The starting design is a 79-residue minibinder that lays two helices against its target, a uracil-DNA glycosylase from Geobacteraceae (the sequence may be just one domain of it).

Target sequence: MVCELFVCCRFLNNIMKELPKTAEYIKNKLCYGEYENCVRFRIYKEFGEKHIPFDLHPEDTEEVKKIIQCLRKREQAEK

Starting binder: SSKAYLIEEIIDEIERLQKIPPSEGLRLVRIIFKTAKKILPNIEKYVKILSEEEEILFSPSGKRLLRIRKDGFEVIPLN

Predicted complex (target, then binder):
Amino acid sequence: MVCELFVCCRFLNNIMKELPKTAEYIKNKLCYGEYENCVRFRIYKEFGEKHIPFDLHPEDTEEVKKIIQCLRKREQAEK
Amino acid sequence: SSKAYLIEEIIDEIERLQKIPPSEGLRLVRIIFKTAKKILPNIEKYVKILSEEEEILFSPSGKRLLRIRKDGFEVIPLN
Repeated sequence: MVCELFVCCRFLNNIMKELPKTAEYIKNKLCYGEYENCVRFRIYKEFGEKHIPFDLHPEDTEEVKKIIQCLRKREQAEK
Repeated sequence: SSKAYLIEEIIDEIERLQKIPPSEGLRLVRIIFKTAKKILPNIEKYVKILSEEEEILFSPSGKRLLRIRKDGFEVIPLN
């Protein structure tokens, strides 16, 4: 199984664009394996791709908690 | 260890980034360096923190270092 964001991931396609060996290491660690641990995927699953911050590191588990709480609160206010 | 080539790739890319406008380059370098510190195994033995505002990443080959400050960065050859 591979992450469904894999082809369109802006972290891989933009930030890692000129780092192909490092990108491959990241893909093997996360995208091809336990991609549910990728915090970019977690935001995608709940809120969609447009809400993924451009520079969110895939394993920034502390930052993702803040982002998700902010997005949930914003979603409730828009109802 | 076996992932030293990834650190060399990162320093290669940062060296290329010295050729773009400094404000753009520093932003990318900070993202790339943060990624490296989070993901690459054993990178901590090559990182030296000189102050709150200055870090050094030694290349595993011993041929270069990356110096990152709040206001800039440079790749310095070690002869």

Every structure and binding effect described here comes from computer prediction, and none has been measured.

On the binder's first helix, L6 rests against the target's K21, T22 and Y25, while E9 hydrogen-bonds to the target's T22 and to the backbone of K21 and T22. On the second helix, I31, I32, T35 and I39 cover a surface that includes the target's F11, I15, L19, Y25 and H57, and K34 forms a salt bridge with the target's D60. Each round makes replacements in the best binder so far, called the parent.

What happens with L to F at position 6 and I to V at position 39? The leucine touches the target's K21, T22 and Y25, and the isoleucine its Y25, I26 and H57. The predicted effect is strongly negative, and the parent stays. No reliable binding arrangement emerges. The larger ring may crowd one site or the shorter valine may underfill the other, but the two cannot be separated.

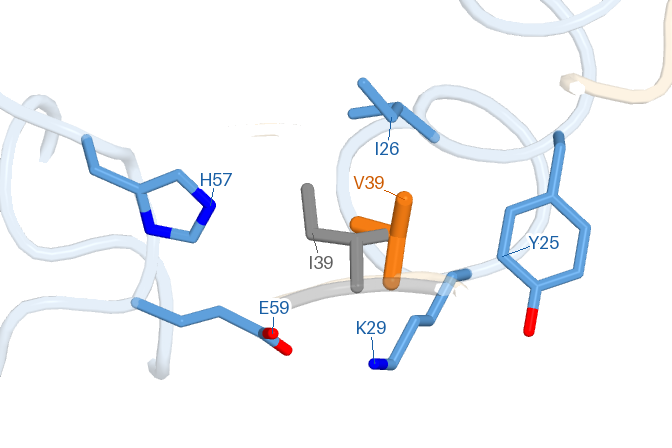
I to V at position 39, overlaid on the parent's pose, with the old side chain gray, the new one orange, and the target's Y25, I26, K29, H57 and E59 blue. In every panel, a dashed line is a polar contact in that particular model; the text goes by what most predictions agree on, which may be fewer bonds.

How about K to I at position 38 with I to Y at position 39? Both old residues, on the second helix, touch the target's H57, and I39 also meets its Y25 and I26. The predicted effect is positive, making this the new parent. I38 lies against the target's E59, while Y39 keeps the target's Y25 and I26, reaches K29 and hydrogen-bonds to E59. The binder shifts, and its E13 gains hydrogen bonds to the target's backbone at K21 and T22. Tyrosine plausibly suits a nonpolar patch with an acidic rim, though either replacement could be responsible.

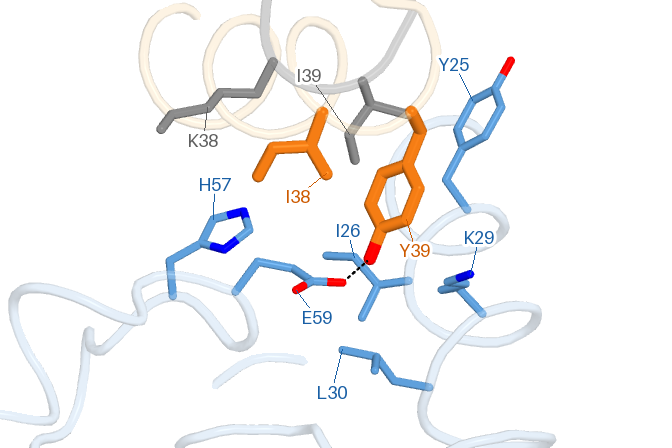
I to Y at position 39 and K to I at position 38, with the old binder overlaid on the new pose, near the target's Y25, I26, K29, H57 and E59.

What follows from E to F at position 13, L to K at position 26 and L to F at position 40? E13, on the first helix, touches the target's L19 and K21 and hydrogen-bonds to K21 and T22. The binder's L26 has no lasting contact, and its loop residue L40 leans on the target's Y25. Here the predicted effect is negative, so none is kept. In a shifted pose, F13 meets the target's E18 and L19, while K26 and F40 make no steady contact. Phenylalanine cannot supply glutamate's hydrogen bonds, which may be part of the cost.

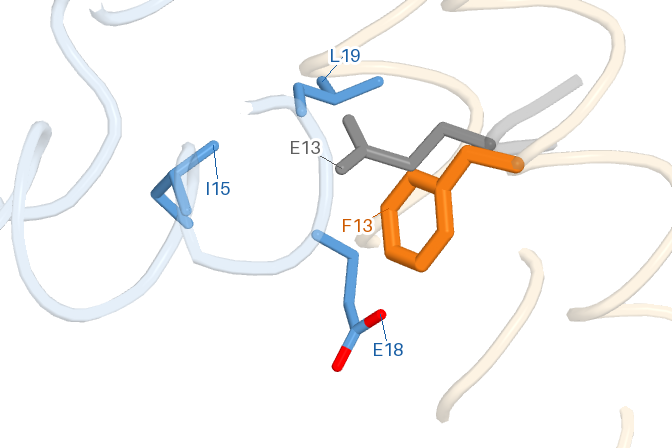
E to F at position 13, with the old binder overlaid on the new pose, beside the target's I15, E18 and L19.

And if E to F at position 13 comes with K to R at position 70? The glutamate bonds to the target's K21 and T22, whereas the lysine sits in a loop off the interface. The parent stays, as the predicted effect is strongly negative. F13 again lies on the target's E18 and L19, and R70 remains uninvolved. The pose moves, taking the binder's L17 and L28 off the target's L19, and I32 off the target's T22. The ring apparently fails to repay these losses.

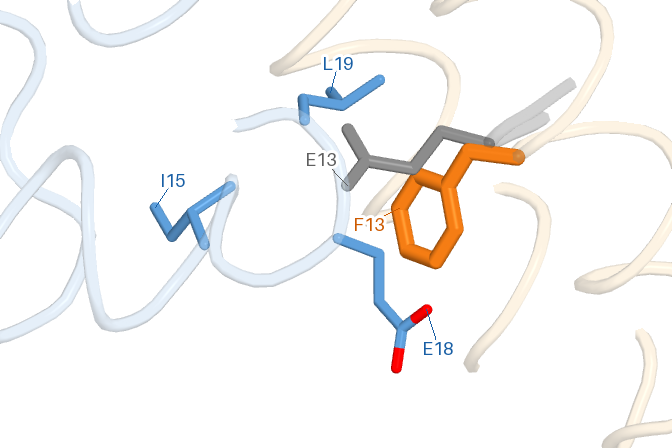
E to F at position 13 near the target's I15, E18 and L19, with the old binder superposed on the new pose.

What do two charge reversals do, E to K at position 24 and K to D at position 48? Neither old residue, on the second helix and first strand respectively, holds a target contact. Their predicted effect is negative, and both are dropped. K24 does form a salt bridge with the target's E18, while the binder's I32 loses the target's T22. The contacts do not clearly explain the result, but an added salt bridge evidently guarantees nothing.

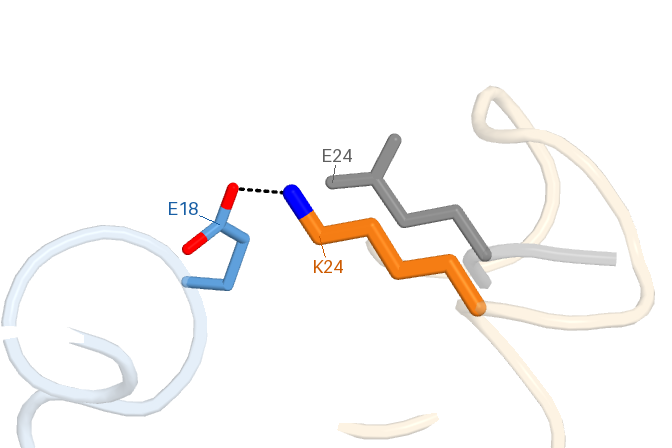
E to K at position 24 beside the target's E18.

How does E to F at position 13 fare alongside V to I at position 75? E13 has its bonds to the target's K21 and T22, and V75, on the fourth strand, has no regular partner. The predicted effect is strongly negative, leaving the parent in place. I75 stays out of contact, F13 settles on the target's E18 and L19, and the pose shifts with the same losses as before. The repetition points to the shared replacement at position 13.

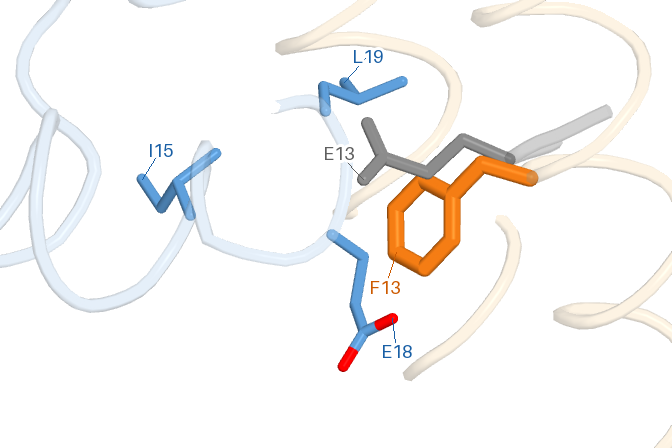
The target's I15, E18 and L19 around E to F at position 13, with the old binder overlaid on the new pose.

What comes of I to W at position 10, E to F at position 13 and K to R at position 70? I10, on the first helix, only grazes the target's T22 and Y25, E13 bonds to its K21 and T22, and K70 has no steady contact. This time the predicted effect is positive, and all three pass into the new parent. W10 hydrogen-bonds to the target's T22, F13 covers its E18 and L19, and the binder's Y5 and L6 regain the target's K21. The other two replacements fared badly as a pair, so tryptophan makes the difference in this setting. Its ring NH probably gives the target's T22 a partner in place of the lost glutamate.

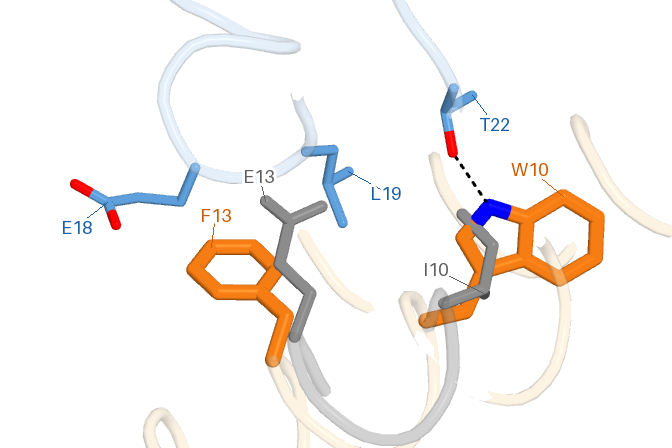
E to F at position 13 and I to W at position 10, with the old binder overlaid on the new pose, by the target's E18, L19 and T22.

Where do G to T at position 25 and I to L at position 68 lead? The glycine is on the second helix, the isoleucine on the third strand, and neither consistently touches the target. The predicted effect is positive, and both are carried forward. Neither new residue gains a contact, and the binder's Y39 loses the target's K29, so the interface offers no explanation. Replacing a flexible glycine might steady the helix.

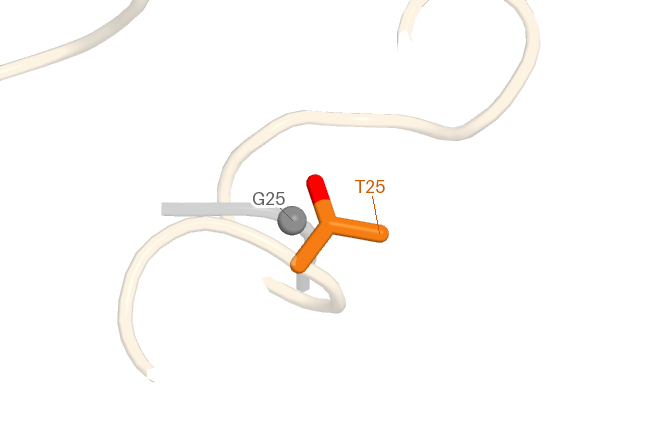
G to T at position 25, with no target residue near enough to draw.

What about Y to I at position 39 with L to F at position 57? The tyrosine now touches the target's Y25, I26 and H57 and hydrogen-bonds to its E59, while the leucine, on the second strand, makes no stable contact. With a strongly negative predicted effect, the pair is discarded. I39 reaches only the target's Y25, F57 finds no partner, and the binder's I31 loses the target's F11. Isoleucine seems too short to span the tyrosine's site.

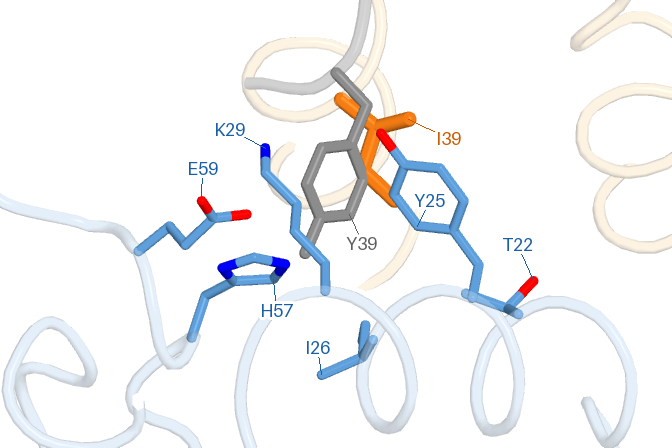
Y to I at position 39 among the target's Y25, I26, H57 and E59.

How does the design respond to F to L at position 13 and R to V at position 16? On the first helix, F13 rests on the target's E18 and L19, and R16 just brushes that E18. The predicted effect is about neutral, and the parent is retained. L13 keeps both contacts, and V16 has none that lasts. With the binder's W10 present, position 13 appears not to need an aromatic ring.

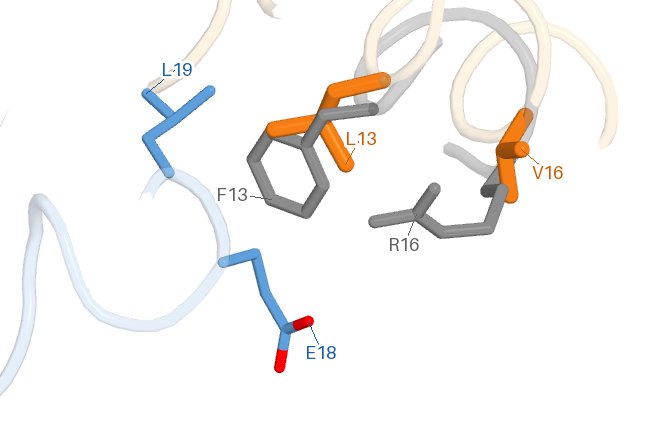
F to L at position 13 and R to V at position 16 beside the target's E18 and L19.

What results from Y to F at position 5, I to K at position 31 and K to E at position 34? Y5 touches the target's K21, I31 sits on its F11, I15 and D55, and K34 pairs with its D60. The predicted effect is strongly negative, and nothing is kept. The binder can no longer be placed with confidence. Likely causes are a charge on a largely nonpolar patch and an acid facing the target's D60, though neither is tested alone.

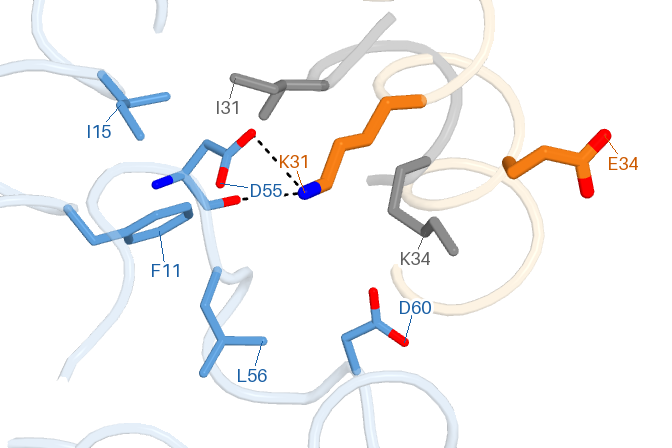
I to K at position 31 and K to E at position 34 near the target's F11, I15, D55 and D60.

What if the replacements are E to P at position 9 and Y to R at position 39? E9 hydrogen-bonds to the target's K21 and T22, and Y39 spans its Y25, I26, H57 and E59. The parent remains, the predicted effect being strongly negative. There is no dependable pose to inspect. Proline cannot make glutamate's bonds and may distort the helix, while arginine may fit the tyrosine's site poorly.

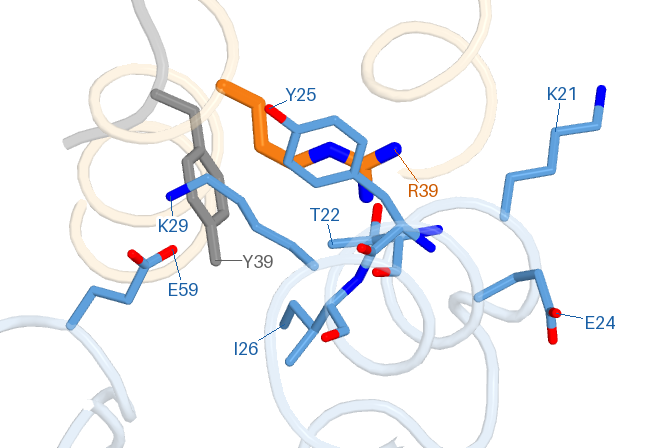
Y to R at position 39, overlaid on the parent's pose, near the target's Y25, I26, K29 and E59.

How do E to P at position 9 and I to P at position 38 work out? E9 grips the target's K21 and T22, and I38 lies against its H57, E59 and D60. Again the predicted effect is strongly negative, and the variant, which has no trustworthy pose, is set aside. Proline lacks the backbone NH that a helix uses, so both contact helices may suffer.

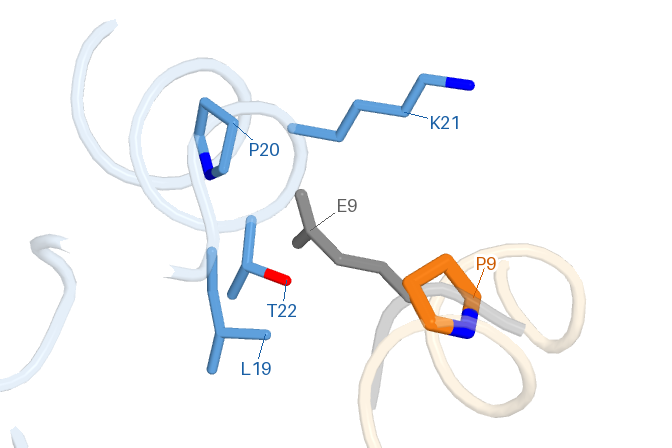
E to P at position 9 beside the target's L19, P20, K21 and T22.

What happens with E to H at position 9, R to H at position 27 and T to S at position 35? E9 bonds to the target's K21 and T22, and on the second helix R27 forms a salt bridge with the target's D55 while T35 touches its H57. The predicted effect is strongly negative, so the parent stands. No convincing complex forms. Mostly uncharged histidine probably substitutes poorly for either charged residue. Every variant lacking E9 has lost its pose, although each carries other replacements too.

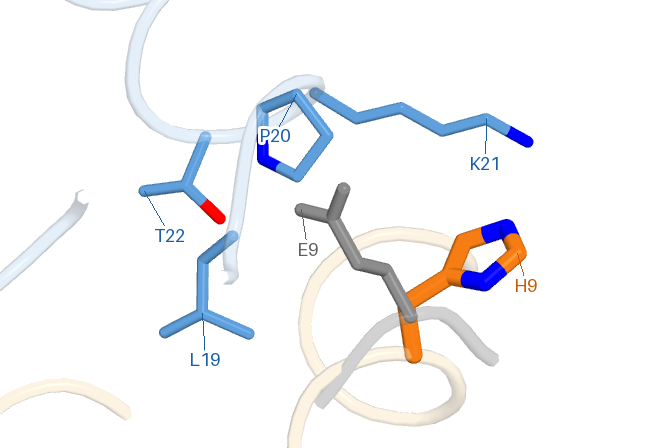
E to H at position 9 beside the target's L19, P20, K21 and T22.

How about W to M at position 10 with Y to I at position 39? The tryptophan touches the target's L19 and bonds to its T22, and the tyrosine covers its Y25, I26, H57 and E59. This pair has a negative predicted effect and is not adopted. M10 lies against the target's L19 and T22 without a hydrogen bond, and I39 again keeps only the target's Y25. Both sites seem to prefer a large ring with a hydrogen-bond donor.

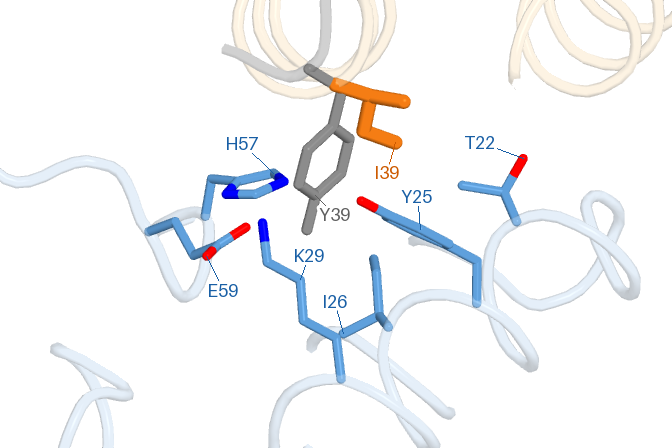
Y to I at position 39, shown with the target's Y25, I26, H57 and E59.

What do K to R at position 34 and I to T at position 38 bring? K34 pairs with the target's D60, and I38 touches its H57, E59 and D60. The predicted effect is strongly negative, and the parent is kept. R34 preserves the salt bridge, but T38 no longer reaches the target's D60. The binder's I31 and Y39 lose the target's I15 and H57 respectively, although T35 gains a hydrogen bond to that histidine. Looser packing along the second helix may contribute, but these modest changes hardly explain so large an effect.

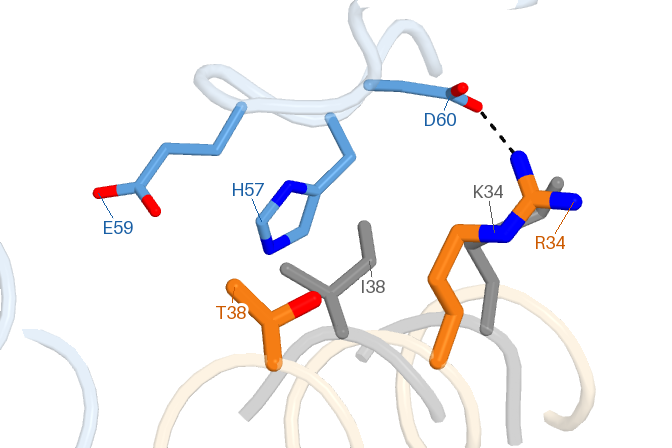
I to T at position 38 and K to R at position 34 by the target's H57, E59 and D60.

The best design overall carries W10, F13, T25, I38, Y39, L68 and R70. Relative to the start, their combined predicted effect is strongly positive, and the interface is modelled with confidence.

Final binder: SSKAYLIEEWIDFIERLQKIPPSETLRLVRIIFKTAKIYLPNIEKYVKILSEEEEILFSPSGKRLLRLRRDGFEVIPLN

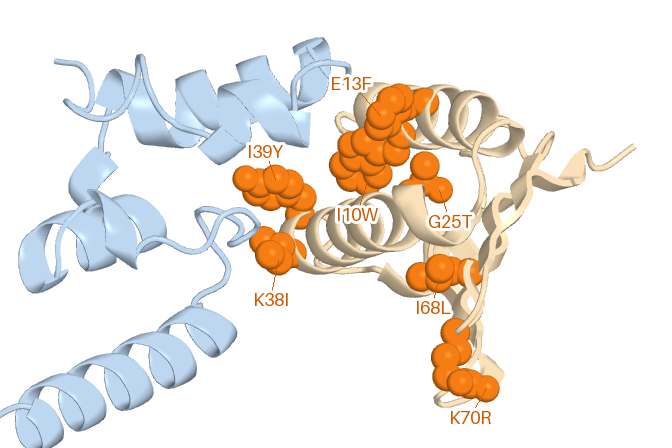
The whole final complex, with the target pale blue, the binder pale orange, and side chains that differ from the start as orange spheres.

Against this target, the predictions favor two intact helices that combine nonpolar packing with well-placed polar groups. On the binder's first helix, they favor glutamate at position 9 to accept hydrogen bonds from the target's K21 and T22, with leucine at position 6 alongside. Tryptophan at position 10 bonds to the target's T22, and with it a nonpolar residue at position 13, phenylalanine or apparently leucine, covers the target's E18 and L19.

On the second helix, they favor isoleucine at position 31 over the target's F11 and I15, positive charges at positions 27 and 34 facing its D55 and D60, isoleucine at position 38, and tyrosine at position 39 to reach from the target's Y25 and I26 to its E59. Largely on the evidence of combined replacements, they disfavor proline in either helix, a charge at position 31, an acid at position 34, smaller side chains at positions 38 and 39, and phenylalanine at position 13 without tryptophan at position 10.